# Mutating a minibinder against Grb2

The target was growth factor receptor-bound protein 2 (Grb2).

Target sequence: GGGWYYGRITRADAEKLLSNKHEGAFLIRISESSPGDFSLSVKCPDGVQHFKVLRDAQSKFFLWVVKFNSLNELVEYHRTASVSRSQDVKLRDM

Starting binder: QLEKIIKLIKENPSFYRRLKRAAKAGNKRRFEKILDRFLEEAGIGAILETVIDELYEYFKKAQ

Nothing here was measured: every structure and every effect on binding is a prediction.

## Helices 3 and 4 around the target's Lys52

We began with Ile52Val in the binder's helix 4, which, according to the prediction, made it better at holding the target. Both isoleucine and valine packed against the target's Lys52, so the contacts did not explain the gain. Perhaps the smaller side chain simply fitted more comfortably. This variant became the current lead.

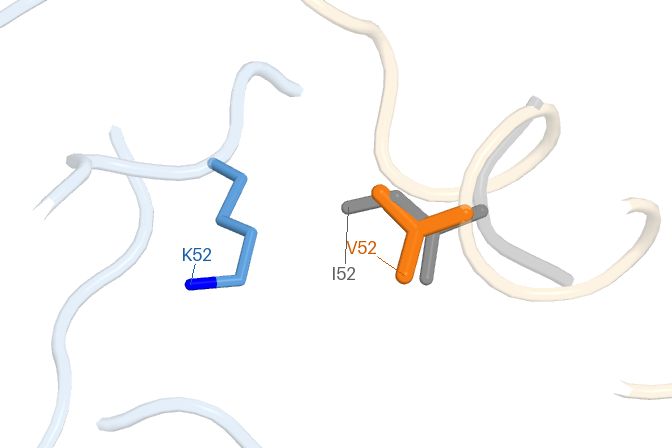
Ile52Val beside the target's Lys52, with the old side chain in gray, the new one in orange and target residues in blue. These views use one predicted model apiece and draw its polar contacts as dashes; the text counts only contacts that most of the models share.

For the variant with Asp36Tyr, Arg37Leu and Glu49Thr, binding probably deteriorated sharply, and we kept the current lead. No reliable bound structure emerged, so consider what was removed. In helix 3, Asp36 had formed a salt bridge with the target's Lys52, and Arg37 had hydrogen-bonded to the target's backbone. In helix 4, Glu49 had paired with the target's Arg11 and Arg29, which a short, neutral threonine could hardly do.

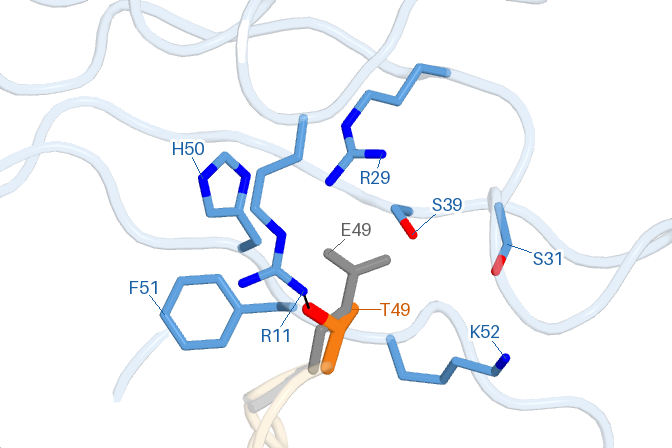
Glu49Thr among the target's Arg11, Arg29, Ser39 and His50.

When Lys28Arg, Glu32Asp and Lys33Arg were applied to helix 3, predicted binding went up. Arg28 still rested on the target's Ser33. Asp32 kept the salt bridge to the target's Lys52 but gave up a hydrogen bond to Ser33, which the binder's Asp53 now engaged.

Lys33 had had no steady partner, whereas Arg33 paired with the target's Asp37, despite lying near the positive Lys52. That new bridge may have helped, though no mutation was tried alone. All three joined Val52 in the current lead.

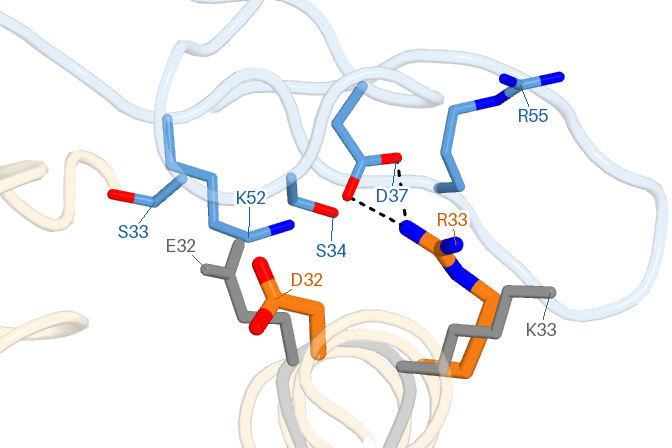
Glu32Asp and Lys33Arg near the target's Ser33, Asp37 and Lys52.

## The loop and its flanking helices

The variant combining Ala46Val, Glu49Leu and Val52Asn was expected to bind far less tightly than the current lead, and was dropped. It could not be placed on the target with confidence. Ala46, in the loop between helices 3 and 4, had nestled against the target's Phe51 and Trp64, and Val52 against its Lys52. My main suspect was Leu49, a greasy side chain where an acid had met the target's arginines, but the effects could not be separated.

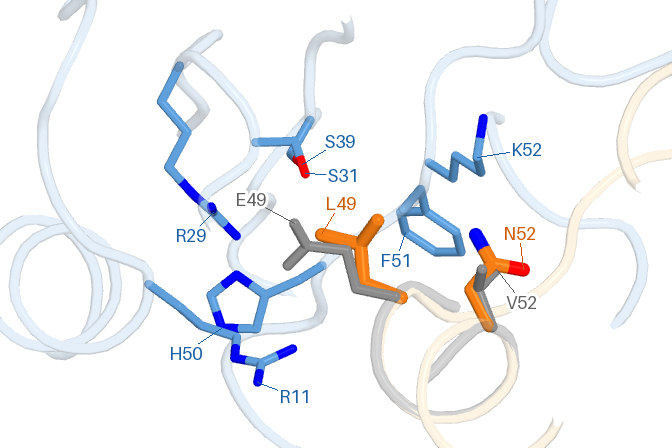
Glu49Leu and Val52Asn, laid onto the earlier design's pose, near the target's Arg11, Arg29 and Lys52.

Arg33Lys, Asp36Asn and Asp53Glu together likely made a much poorer binder, so the current lead stayed. Lys33 lost the bridge to the target's Asp37. Asp36 had paired with the target's Lys52, packed on Leu54 and hydrogen-bonded to the Arg55 backbone, but neutral Asn36 only grazed them. Glu53 kept its bridge to the target's Arg11 while letting go of Ser33. New hydrogen bonds from the binder's Arg28 and Asp32 to target serines apparently could not make up for the lost charge pairs.

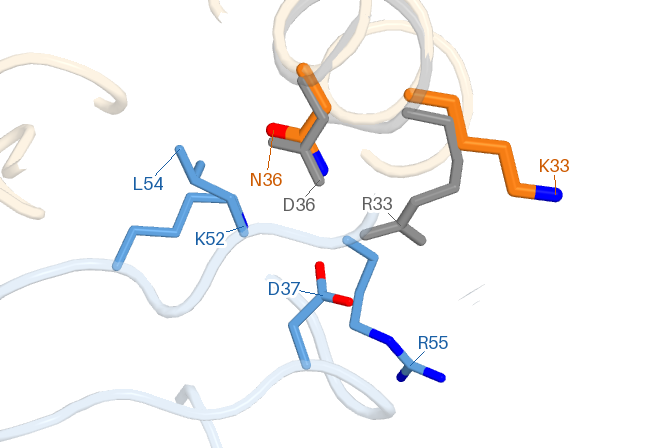
Asp36Asn and Arg33Lys near the target's Asp37, Lys52, Leu54 and Arg55.

My read on Asp32Gln, Arg37Glu and Ile47Ser was a probable large loss in affinity, and none was kept. The binding arrangement became uncertain. Gln32 lacked the charge that had paired with the target's Lys52, while Arg37 had merely brushed the target's Ala57. Ile47, in the loop, had held Lys52 through both packing and a backbone hydrogen bond. Serine could still offer the backbone, but little of the nonpolar surface.

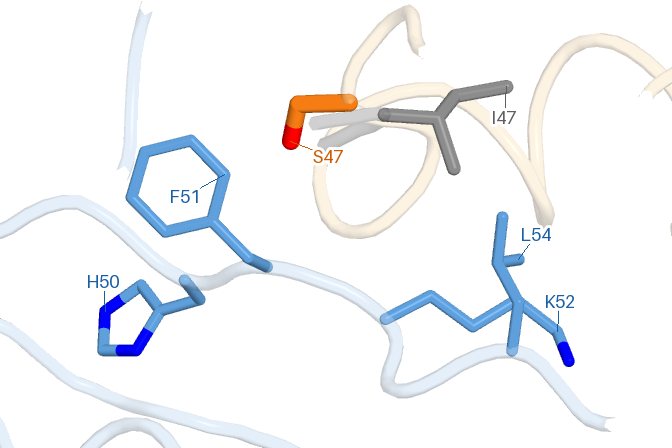
Ile47Ser, laid onto the earlier design's pose, beside the target's Phe51, Lys52 and Leu54.

According to the prediction, Arg29Thr, Glu40Tyr and Glu49Ala made the binder far worse at holding the target, so we set them aside. Again there was no trustworthy complex. The binder's Arg29 had hardly touched the target, but Glu40, in helix 3, had packed on the target's Phe62 and formed a salt bridge with Lys67. With both glutamates gone, nothing at these positions could balance the target's positive charges.

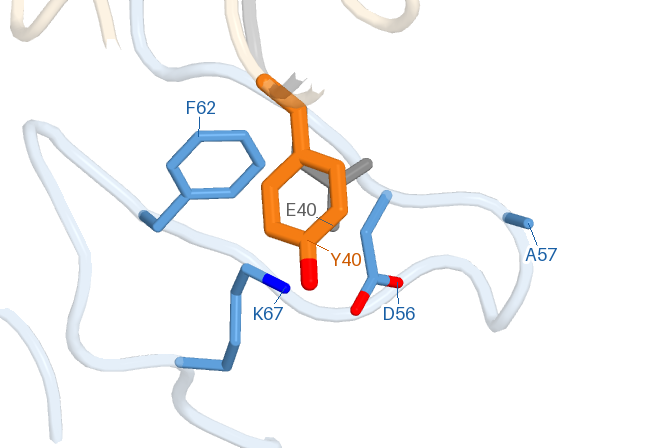
Glu40Tyr, laid onto the earlier design's pose, near the target's Asp56, Phe62 and Lys67.

For the Arg29Asn, Glu40Phe and Leu48Lys variant, binding probably fell steeply, leaving the current lead in place. Asn29 made no steady contact. Phe40 still packed on the target's Phe62 and Lys67 and removed a like-charge encounter with Asp56, but it forfeited the Lys67 salt bridge.

In the loop, Lys48 lay on the target's Phe51, as leucine had, and added a hydrogen bond to Gln49. The binder's Gly43 gained a backbone hydrogen bond to the target's Arg85, while Ala46 slipped off Trp64. The lost bridge and the altered loop packing may have outweighed the new bonds.

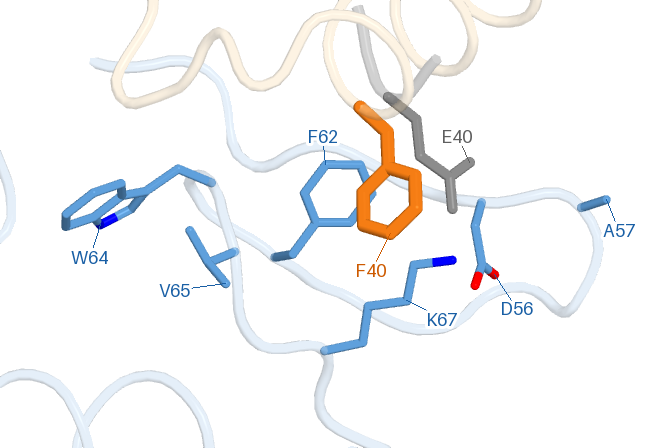
Glu40Phe near the target's Asp56, Phe62, Trp64 and Lys67.

## Helix 3 and other binder surfaces

When Arg29Gln was applied to the binder alone, predicted binding stayed flat, and the current lead kept its arginine. That residue had skimmed the target's Ser34, and glutamine just as lightly skimmed Ser34, Pro35 and Gly36. Neither side chain seemed to have much to grip on this target loop.

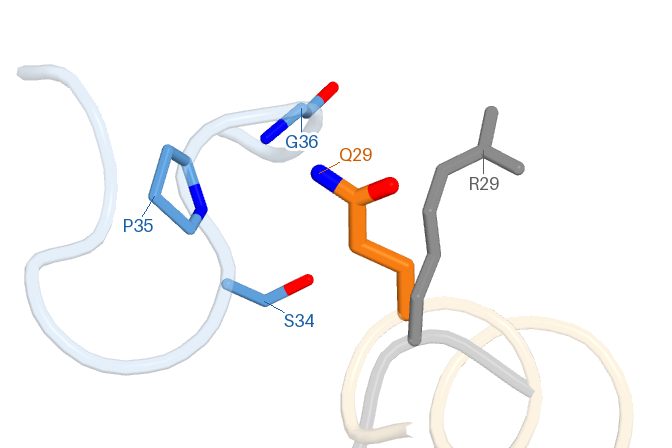
Arg29Gln beside the target's Ser34, Pro35 and Gly36.

The variant with Arg33Ala, Arg37Glu and Glu49Asp was expected to bind less tightly than the current lead, and was not adopted. Notice that Asp49, though shorter, preserved the glutamate's contacts: salt bridges to the target's Arg11 and Arg29, a hydrogen bond to Ser39, and packing and backbone bonding with His50. Ala33, however, lost the bridge to the target's Asp37, and Glu37 found no steady partner. The missing bridge was a plausible cause, although a cost from either new acid could not be excluded.

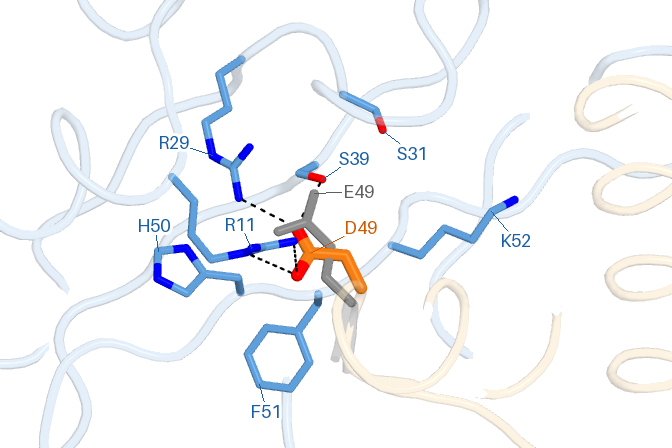
Glu49Asp among the target's Arg11, Arg29, Ser39 and His50.

Arg21Lys, in the binder's helix 2, was likely on par with the current lead and was not carried forward. Neither residue made steady contact with the target, and the swap preserved the positive charge.

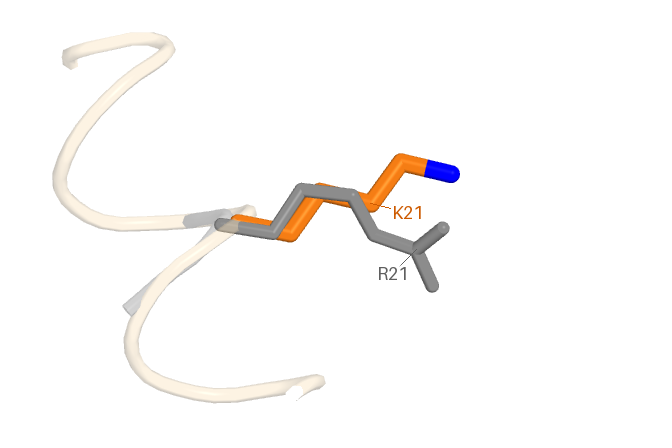
Arg21Lys, with no target residue close enough to be drawn.

I read Asp36Tyr, Arg37Asn and Ala46Val as a probable heavy loss in affinity, and the current lead stood. Val46 kept the alanine's contacts and added packing on the target's Leu63, while Asn37 had no steady partner. Tyr36 still touched the target's Leu54 and now hydrogen-bonded to Asp37, but it lost the bridge to Lys52 and the bond to the Arg55 backbone.

The neighbors changed too: the binder's Asp32 and Arg33 both lost their salt bridges, and Arg28 came close to the like-charged Lys52 of the target. A bulky, neutral residue at 36 may have unsettled the whole charge network.

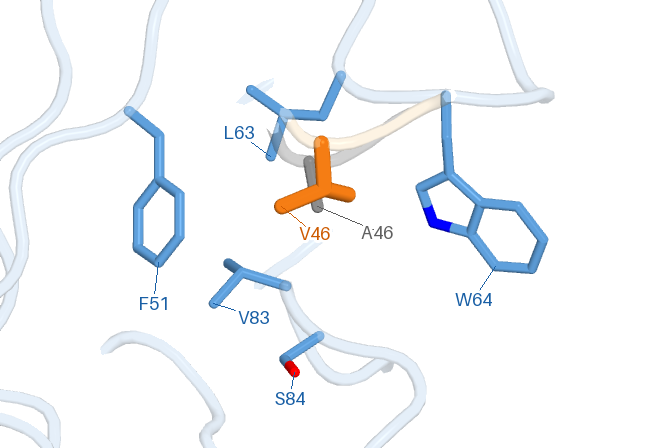
Ala46Val near the target's Phe51, Leu63 and Trp64.

According to the prediction, Ser14Lys left the binder no better or worse at holding the target, so we stayed with serine. This helix 2 position had no steady target contact before or after, which presumably explained why an added charge mattered so little.

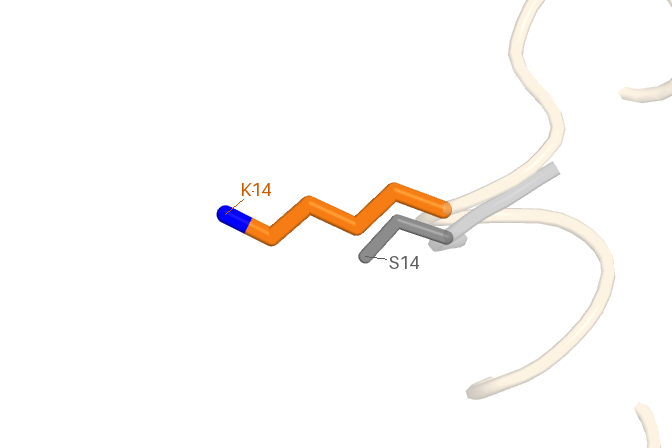
Ser14Lys, with no target residue near enough to appear.

## Helix 4 and neighboring positions

For the Arg37Lys, Thr50Ser and Val52Ile variant, binding probably deteriorated, and it was discarded. Lys37 and Ser50 lost their predecessors' faint contacts with the target's Ala57 and Arg11, respectively. Ile52 packed on the target's Lys52, as valine had. Elsewhere, the binder's Asp32 stopped packing on that lysine and Asp36 drew near the target's negative Asp37. The result agreed with the earlier preference for valine, though the other mutations may have contributed.

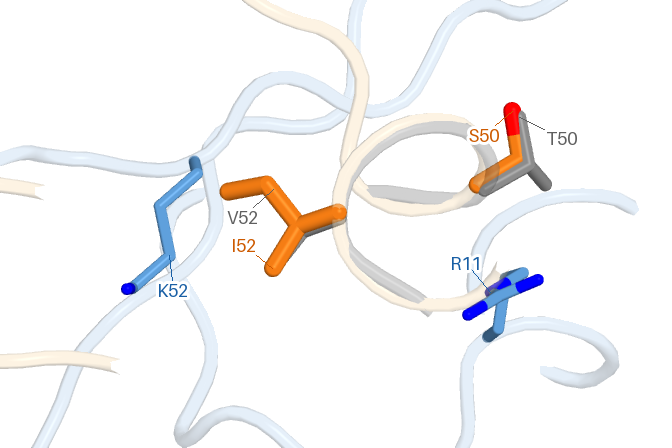
Val52Ile and Thr50Ser near the target's Arg11 and Lys52.

With Asp36Asn, Ile47Leu and Leu48Ile applied, predicted binding went down sharply, so the current lead was unchanged. Asn36 retained only its packing on the target's Leu54. Leu47 kept the backbone hydrogen bond to the target's Lys52 but no longer packed against it, and Ile48 had only glancing contact with Phe51. The binder's Arg33 also lost the target's Asp37, and Glu40 left Phe62. Side-chain branching seemed to matter in the loop, but neutralizing Asp36 could equally have driven the loss.

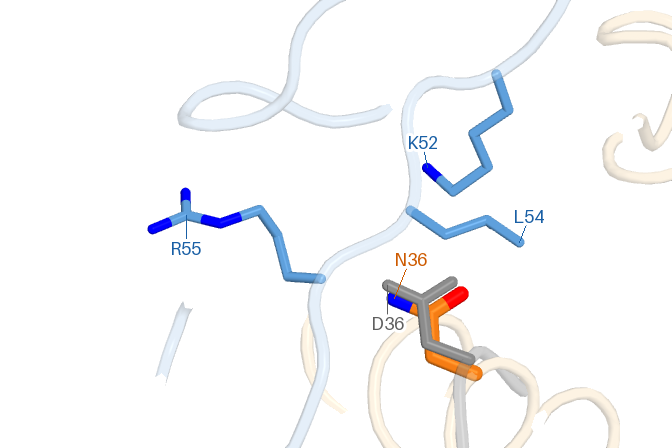
Asp36Asn near the target's Lys52, Leu54 and Arg55.

The Lys61Asn variant was expected to bind about as well as the current lead, and we did not keep it. Near the far end of helix 4, neither residue engaged the target steadily, so the charge there appeared dispensable.

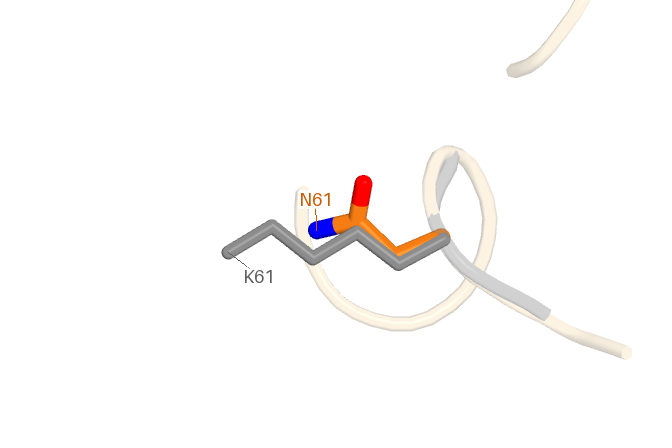
Lys61Asn, with no target residue within drawing range.

Glu49Arg likely made a far poorer binder than the current lead and was rejected. No dependable bound structure was found. The glutamate had paired with the target's Arg11 and Arg29, so reversing its charge presumably turned attraction into repulsion, while adding bulk.

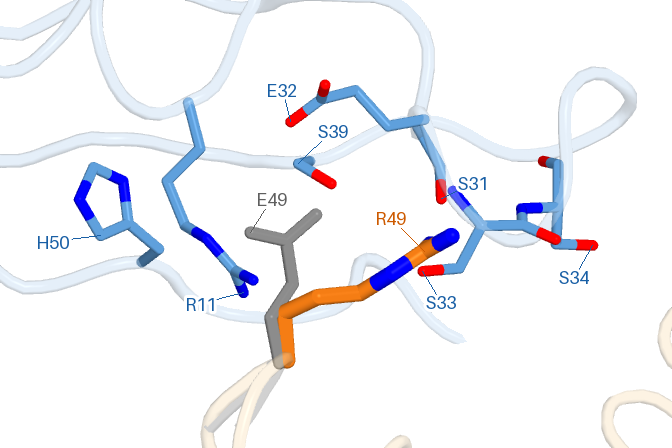
Glu49Arg, laid onto the earlier design's pose, near the target's Arg11, Ser39 and His50.

My read on Glu49Gln was a probable large drop in affinity, so the current lead kept its glutamate. Glutamine has nearly the same shape but no charge. It abandoned the target's arginines and turned up against Phe62 and Lys67, hydrogen-bonding to Lys67 and the Trp64 backbone. The binder's Asp32 also lost its bridge to the target's Lys52. The binder had settled differently in the model, suggesting that the charge at 49 anchored its position.

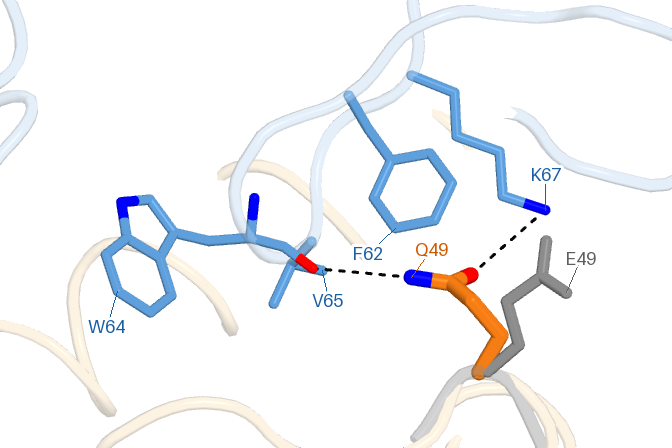
Glu49Gln, with the old binder laid onto the new pose, near the target's Phe62, Trp64 and Lys67.

## The whole interface

The best design carried Lys28Arg, Glu32Asp, Lys33Arg and Ile52Val. It was predicted to bind better than the starting binder, with a confidently modelled interface.

Final binder: QLEKIIKLIKENPSFYRRLKRAAKAGNRRRFDRILDRFLEEAGIGAILETVVDELYEYFKKAQ

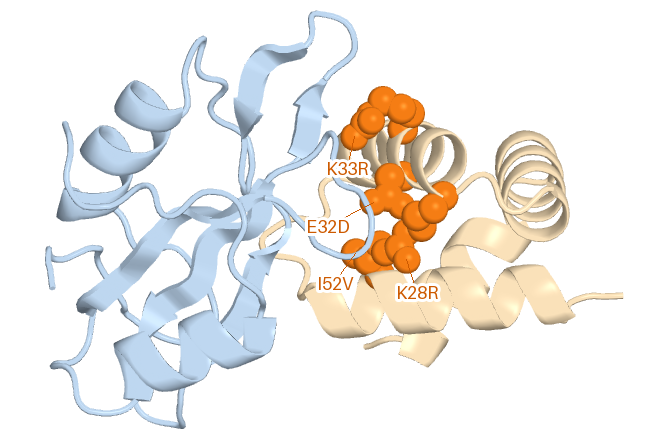
The whole final complex, with the target in pale blue, the binder in pale orange and side chains that differ from the start as orange spheres.

So what did this target want? Most clearly, the predictions favored an acid at binder position 49, facing the target's Arg11 and Arg29. Glutamine or arginine alone was very costly in the models. Aspartate kept the contacts, but was seen only in a variant predicted to be weaker.

They also favored acids at binder positions 32 and 36 for the target's Lys52, at 40 for Lys67 and at 53 for Arg11, with arginine at 33 for Asp37. In the loop, they favored keeping Ala46, Ile47 and Leu48 against the target's Trp64, Lys52 and Phe51. All of this came from combined mutations, so each assignment remained tentative. At binder position 52, valine was preferred to isoleucine, and Leu39, never varied, packed on the target's Leu54.

Binder positions 14, 21, 29 and 61 tolerated the single mutations tried, without predicted gain. What the predictions argued against was neutralizing the interface acids, trading them for aromatic bulk, or loosening the loop's packing.